# Fitting a nanobody to the helical face of toxin ParE1/3/4

The site on toxin ParE1/3/4 mixes hydrocarbon side chains with acidic ones. A binder must cover the greasy surface while leaving each nearby carboxylate either water or a polar partner. All structures and binding outcomes here are computed, not measured.

Target sequence: MTRLTVSAEAQVDLDGIAEYIARDNLAAAEQFVDKLAGMFDRLCEGPGIGSPRDDLMPGLRGRAFGSYIIYYLARHEVLEIVRVIHGARDQAKIFGALPNPSD

Starting nanobody: QVQLQESGGGLVQPGGSLRLSCAASGDIDSFFLIGWYRQSPGKQRELVATIFRGGKEIHVYSVKGRFTISRENAKNAWYLQMNSLKPEDTGVYYCHAFRYTFEISWGQGTQVTVSS

Here is the predicted structure of the unmutated complex.
């Protein structure tokens, strides 16, 4: 059984996204949370449904989710949500500060 | 697993007030969100109020201006202050919480009855 984990950075991402949506419509925030839970389940069941993003981080995969991209790592029986970021943001800049990217 | 226990339900006349409490067995600052649902007879369970971890903002869905949610992290507890109660507020009230993995914790429910 694949275990789901969510990085500290992704938790902060989710906090900001939920706050942003809830400003406009609290019901929309609830709906977003429900759909995101379903997507995380699908990623655990089949991590290959996202696209490879080794250009950002070795082993990274990305899956579009509305206006956002879910970035994750699929490892031995663990799926780690690394980031959840708006697709319009500069992805390379966000990941460019990662430790030892060329080690 | 974190256990949630509601208290504060009961019978009250229209226009009255009740304060519901939810006590958690673990650190509530680790939840993505915490809140309250209710279920009236013959209806689907509906969200009443929630607080996301990222802020202290209070979200009150279907009960505008009458209910207030709050939290006390130090006591691992959150509350629903219900004012100006109406018969349509009658139902079983559940506290709930989500972890960032979307594992859901539910309380057992507490009955609120608003009747003249």
């Amino acid at each position: 059984m694949t275990r789901l984990t969510v990085s500290a950075e992704a938790q902060v991402d989710l906090d900001g996204i939920a706050e942003y949506i809830a400003r406009d419509n609290l019901a929309a925030a609830e709906q977003f949370v429900d759909k995101l839970a379903g997507m995380f389940d699908r990623l655990c069941e089949g991590p290959g449904i996202g696209s490879p993003r080794d250009d950002l981080m070795p082993g990274l995969r990305g899956r579009a989710f509305g206006s956002y991209i879910i970035y994750y790592l699929a490892r031995h029986e663990v799926l780690e949500i690394v980031r959840v970021i708006h697709g319009a943001r500069d992805q390379a800049k966000i990941f460019g500060a990662l430790p030892n990217p060329s080690d | 697993q974190v256990q949630l226990q509601e208290s504060g339900g009961g019978l009250v006349q229209p226009g009255g007030s009740l304060r519901l409490s939810c006590a958690a067995s673990g650190d509530i600052d680790s939840f993505f969100l915490i809140g309250w649902y209710r279920q009236s007879p013959g209806k689907q369970r509906e969200l009443v109020a929630t607080i996301f971890r990222g802020g202290k903002e209070i979200h009150v869905y279907s009960v505008k201006g009458r209910f207030t949610i709050s939290r006390e992290n130090a006591k691992n507890a959150w509350y629903l202050q219900m004012n100006s109660l109406k018969p349509e507020d009658t139902g079983v009230y559940y506290c709930h919480a989500f972890r960032y993995t979307f594992e859901i914790s539910w309380g057992q429910g507490t009955q609120v009855t608003v009747s003249s």

Numbering is sequential along each chain, not by an antibody scheme. Each round mutates the parent, the best nanobody so far, and a mutation is carried forward only where stated.

## The aromatic residues of CDR1 and CDR3

Q: Phe32 in CDR1 rests against target Leu14, Ala18 and Val33. Is Phe32→Tyr favourable or unfavourable for binding?

A: Unfavourable, by prediction. No reliable pose emerges, but the added hydroxyl may lack a partner on this nonpolar patch.

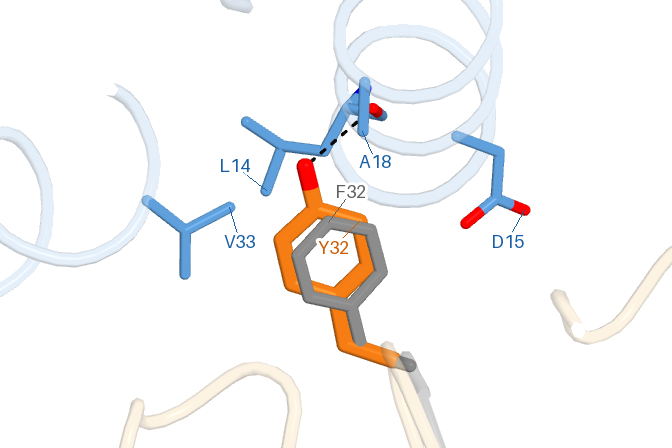
Phe32→Tyr, with the old side chain gray, the new one orange, and target Leu14, Asp15, Ala18 and Val33 blue. Each close-up shows one of several predicted models, with close polar atoms joined by dashes; the text follows the consensus of the predictions, so the two can differ.

Q: Phe32→Trp offers the same patch a larger ring. Is the effect on affinity positive, negative or null?

A: Negative in the model. The complex is uncertain, and the indole may be too bulky.

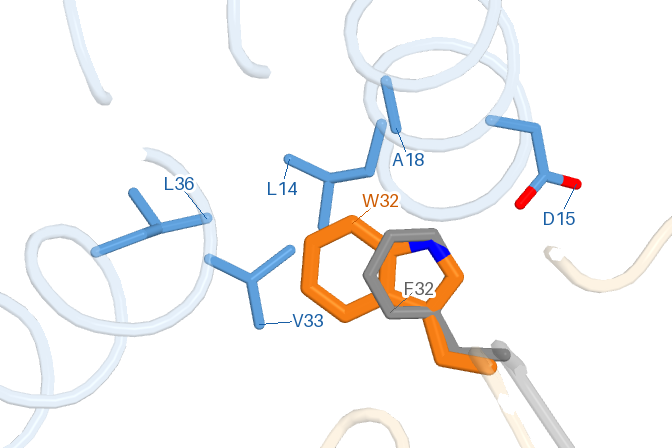
Phe32→Trp beside target Leu14, Ala18, Val33 and Leu36.

Q: Phe102 in CDR3 contacts target Val33, Leu36, Ala37 and Phe40. If built, would Phe102→Tyr outbind the parent?

A: Probably not; it is predicted to fall far short. There is no dependable pose, though burying a hydroxyl among these hydrophobic residues would plausibly be costly.

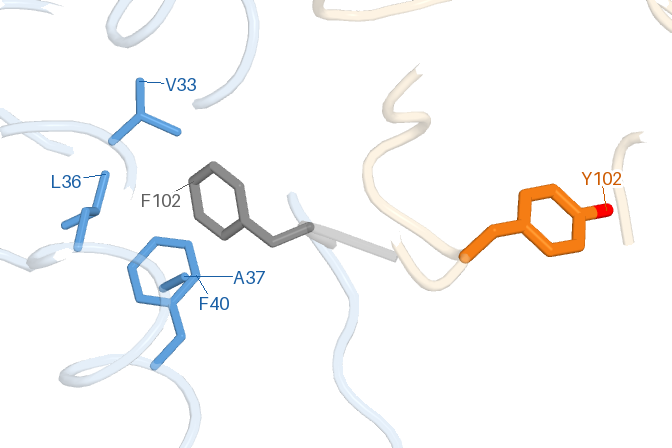
Phe102→Tyr laid onto the parent's pose, with target Val33, Leu36, Ala37 and Phe40.

Q: Tyr100 in CDR3 lies against target Val6, Gln11, Leu14 and Asp15, hydrogen-bonding to the aspartate. Does Tyr100→His leave binding increased, decreased or unchanged?

A: Predicted binding is decreased. Histidine keeps the hydrogen bond and the other neighbours but loses packing against Asp15, suggesting that the larger ring's coverage matters.

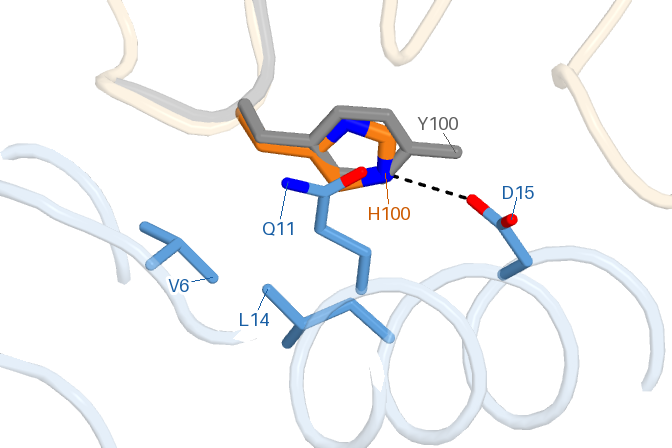
Tyr100→His with target Val6, Gln11, Leu14 and Asp15.

Q: Phe32→Thr removes the ring that meets target Leu14, Ala18 and Val33. Is that favourable or unfavourable?

A: Strongly unfavourable, as computed. The binder cannot be placed with confidence; threonine is probably too short and polar to span the patch.

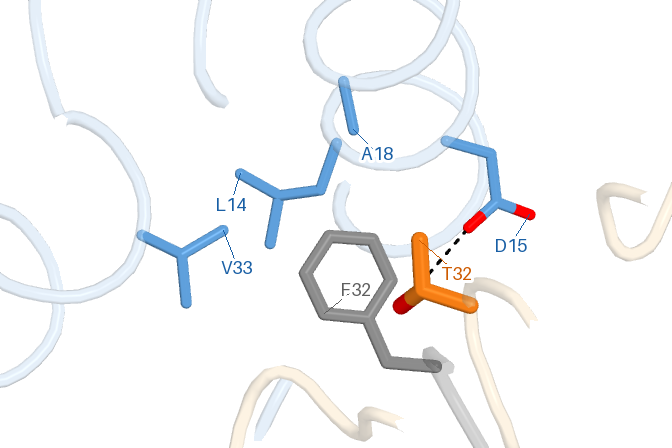
Phe32→Thr near target Leu14, Asp15, Ala18 and Val33.

Q: Phe102→Thr replaces the ring against target Val33, Leu36, Ala37 and Phe40. Is the effect positive, negative or null?

A: Negative for predicted affinity. The pose is unresolved, and lost hydrophobic burial is a likely cause.

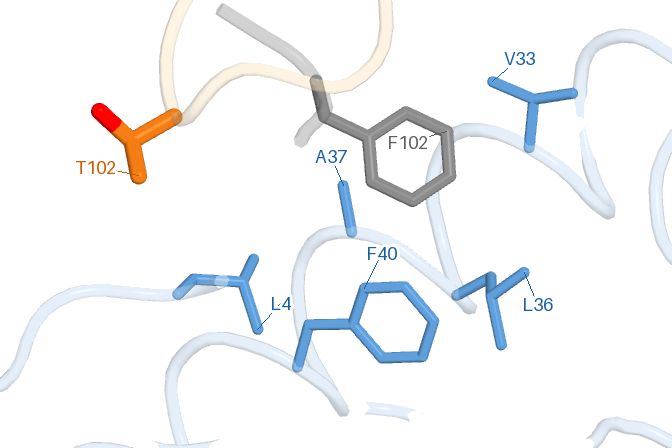
Phe102→Thr laid onto the parent's pose, with target Val33, Leu36, Ala37 and Phe40.

## Positions flanking the aromatic contacts

Q: Thr101 in CDR3 touches target Leu4, on a strand. Would a Thr101→Ile variant beat the parent?

A: Probably not; it is expected to bind far more weakly. No trustworthy pose shows why. Isoleucine looks suited to a leucine neighbour, but the loop may need threonine's smaller size or its hydroxyl.

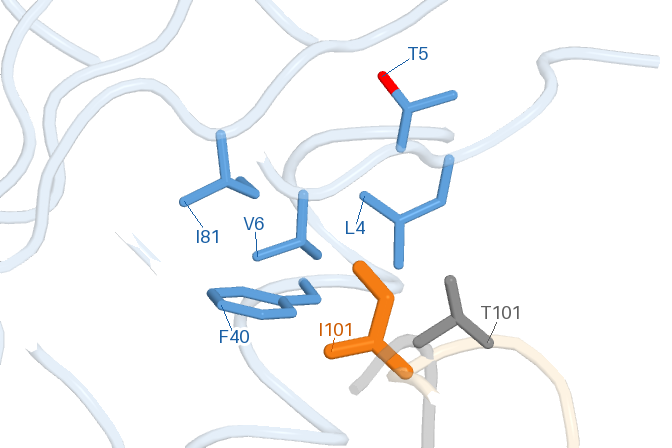
Thr101→Ile laid onto the parent's pose, with target Leu4, Thr5, Val6, Phe40 and Ile81.

Q: Ile58 in CDR2 makes no consistent target contact. With Ile58→Ala, is binding increased, decreased or unchanged?

A: Greatly increased in the prediction, and this variant becomes the parent. Ala58 meets target Leu26, perhaps because trimming the side chain lets the surfaces settle closer.

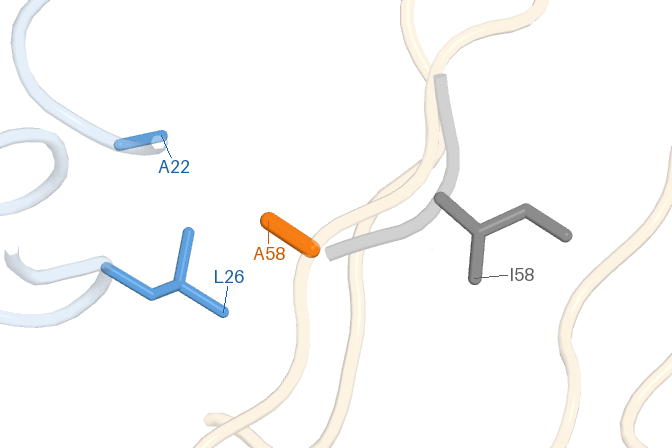
Ile58→Ala with target Ala22 and Leu26, the old binder laid onto the new pose.

Q: The binder's Leu33, in CDR1, touches target Val33. Is Leu33→Tyr favourable or unfavourable?

A: Unfavourable, as modelled. Tyrosine still reaches Val33, and binder His59 gains target Ala22, but Ala58 loses target Leu26. The larger ring may shift how CDR2 sits.

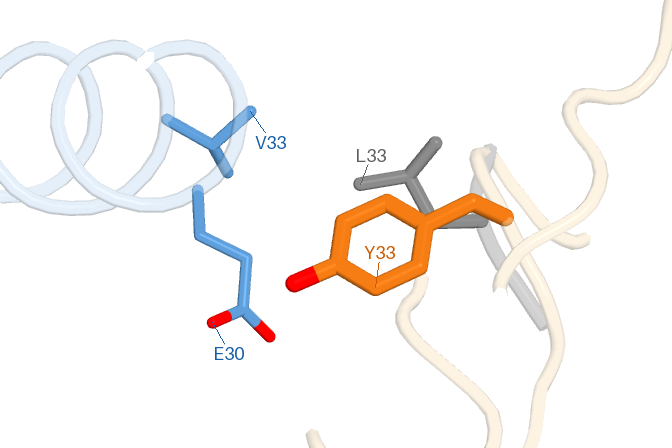
Leu33→Tyr beside target Glu30 and Val33.

## Across the target's helical face

Q: Phe32→Met puts a flexible chain where the ring covers target Leu14, Ala18 and Val33. Is the effect positive, negative or null?

A: Strongly negative for computed affinity. Methionine retains only Leu14, so hydrophobicity alone seems insufficient without the phenyl ring's shape.

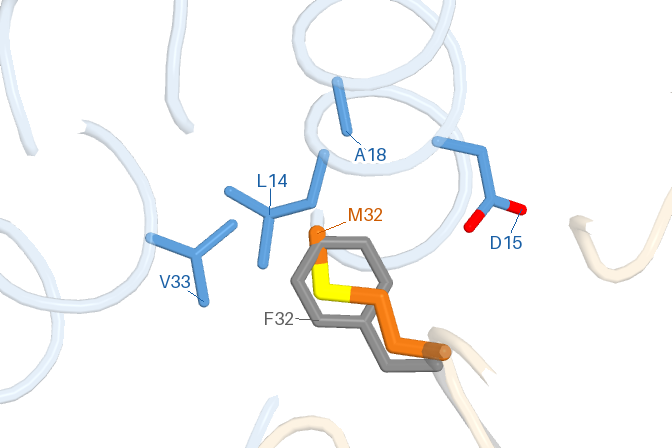
Phe32→Met with target Leu14, Asp15, Ala18 and Val33.

Q: Ile104 in CDR3 has no lasting contact with the target. If built, would Ile104→Arg outbind the parent?

A: Probably not; they are predicted to be about even, so the parent stays. Arginine forms a salt bridge with target Asp34, while Ala58 loses target Leu26. The gain and loss may cancel.

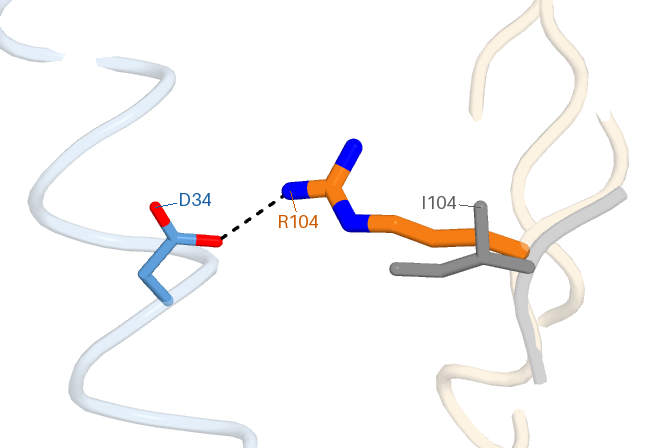
Ile104→Arg with target Asp34.

Q: Phe52 in CDR2 covers target Ala18, Glu19 and Ala22. Does Phe52→Tyr leave binding increased, decreased or unchanged?

A: Sharply decreased, by prediction. No convincing pose remains; the hydroxyl may find neither room nor a partner against the helix.

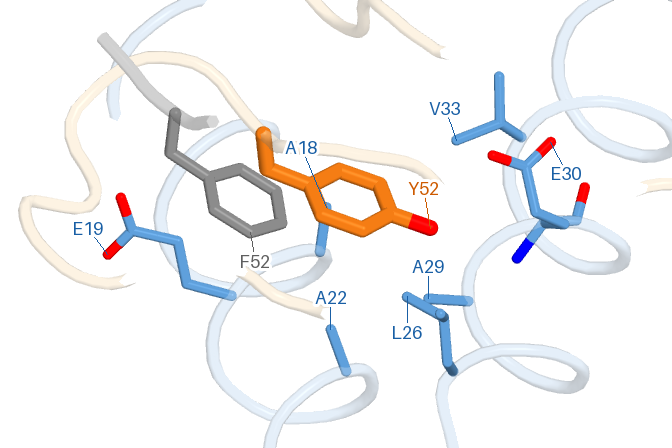
Phe52→Tyr near target Ala18, Glu19, Ala22 and Leu26.

Q: Lys56 in CDR2 just grazes target Glu19. Is Lys56→Asp favourable or unfavourable?

A: Highly unfavourable in the model. The placement is uncertain, but repulsion from Glu19 is plausible, since charge acts beyond direct contact.

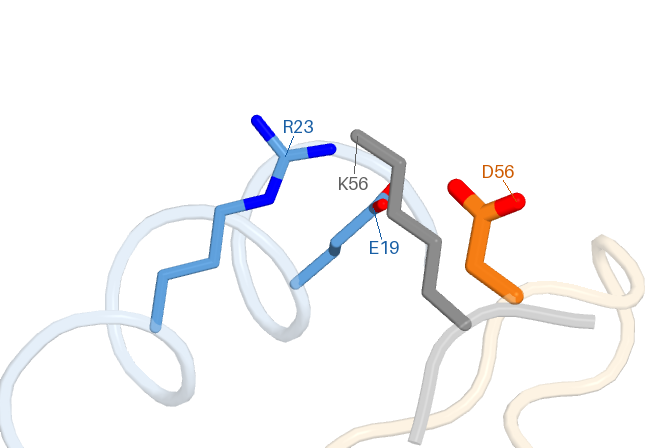
Lys56→Asp near target Glu19 and Arg23.

Q: Tyr100→Gln replaces the side chain that touches target Val6, Gln11 and Leu14 and hydrogen-bonds to Asp15. Is the effect positive, negative or null?

A: Strongly negative for expected affinity, with no reliable pose. Glutamine can donate hydrogen bonds, but it probably lacks the rigid surface that tyrosine supplies and histidine partly preserves.

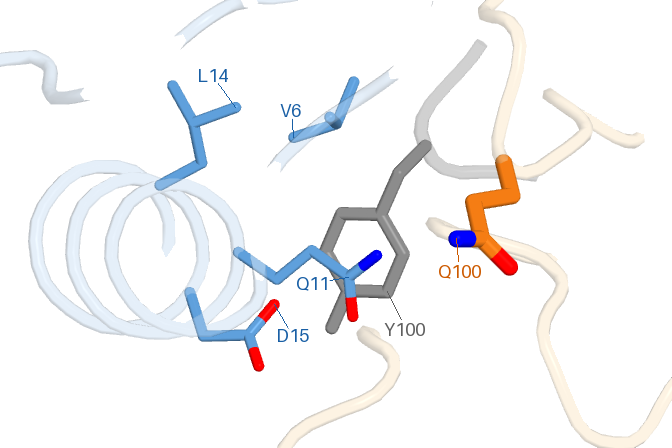
Tyr100→Gln with target Val6, Gln11, Leu14 and Asp15.

Q: Thr50 in CDR2 sits against target Leu26. Would a Thr50→Phe variant beat the parent?

A: Probably not; its modelled binding falls short. Phenylalanine keeps Leu26, but binder Leu33 and Leu47 lose target Val33 and Leu26 respectively, and binder Tyr37 loses its hydrogen bond to target Glu30. The ring may wedge the surfaces apart.

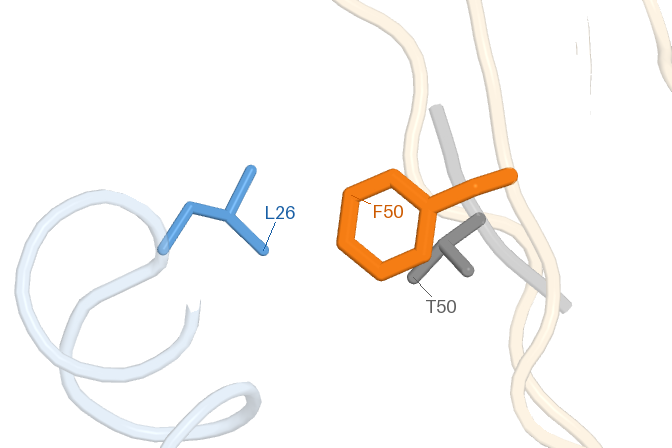
Thr50→Phe beside target Leu26.

## CDR3 and the target stretch from Glu30 to Phe40

Q: Phe102→Trp enlarges the ring against target Val33, Leu36, Ala37 and Phe40. Is binding increased, decreased or unchanged?

A: Decreased, as computed. Tryptophan touches the same residues, so the contacts do not explain the loss; crowding is one possibility.

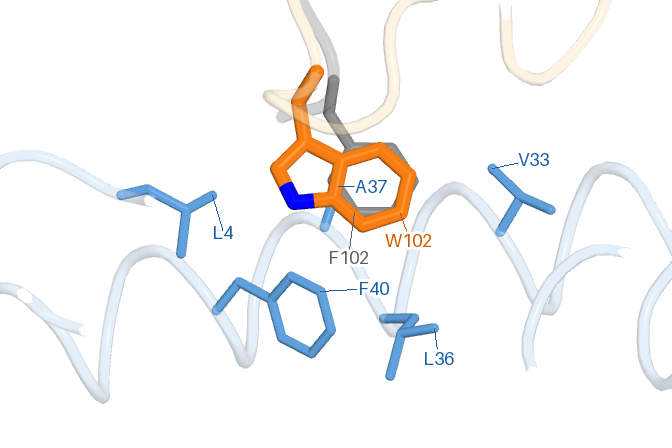
Phe102→Trp with target Leu4, Val33, Leu36, Ala37 and Phe40.

Q: Phe102→Leu presents that same patch with a branched aliphatic chain. Is it favourable or unfavourable?

A: Favourable by prediction, and it joins Ala58 in the parent. Leucine keeps target Leu36, Ala37 and Phe40, although both it and binder Leu33 lose target Val33. Leucine may fit more easily than the rings while burying more surface than threonine.

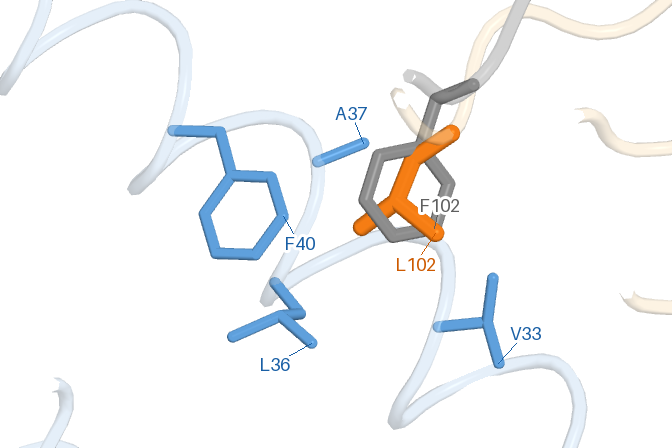
Phe102→Leu with target Val33, Leu36, Ala37 and Phe40.

Q: In the Leu102 parent, Ile104 still lacks a steady target partner. Is the effect of Ile104→Arg positive, negative or null?

A: Positive for predicted affinity, and the mutation is kept. Arginine now forms salt bridges with target Glu30 and Asp34, and Ala58 gains target Ala22. Since this mutation looked neutral with Phe102, leucine probably lets CDR3 sit where arginine reaches both acids.

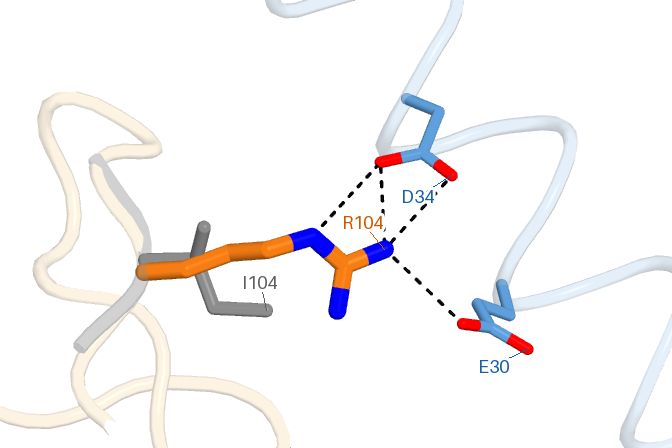
Ile104→Arg with target Glu30 and Asp34.

## The whole interface

The best design is Ile58→Ala + Phe102→Leu + Ile104→Arg. Its interface is confidently modelled, and it is predicted to bind far better than the starting nanobody.

Final sequence: QVQLQESGGGLVQPGGSLRLSCAASGDIDSFFLIGWYRQSPGKQRELVATIFRGGKEAHVYSVKGRFTISRENAKNAWYLQMNSLKPEDTGVYYCHAFRYTLERSWGQGTQVTVSS

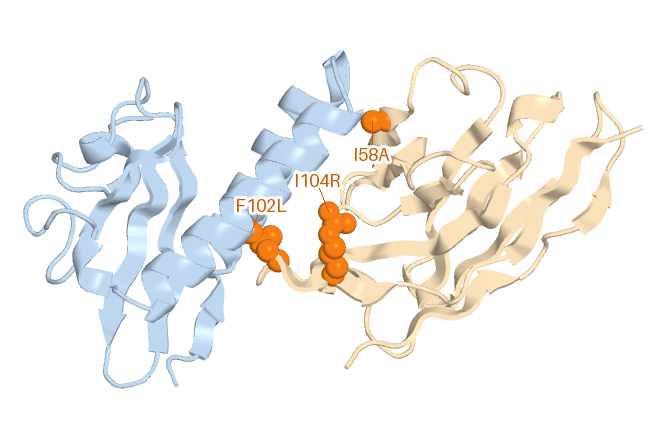
The final complex, with the target pale blue, the binder pale orange and the mutated side chains as orange spheres.

The predictions favour closely fitted nonpolar side chains on the binder: Phe32 against target Leu14, Ala18 and Val33; Phe52 over target Ala18, Glu19 and Ala22; and Leu102 against target Leu36, Ala37 and Phe40. Beside these, they prefer the compact Thr50, Ala58 and Thr101.

They also favour hydrogen-bond donors and positive charges facing the target's acids. Binder Tyr100 and Arg53 meet Asp15, Lys56 meets Glu19, Tyr37 meets Glu30, and Arg104 bridges Glu30 and Asp34 when Leu102 is present.

They disfavour hydroxyls at binder positions 32, 52 and 102, extra bulk at 32, 33, 50, 101 and 102, giving up Phe32 or Tyr100 for smaller or more flexible side chains, and a negative charge at 56.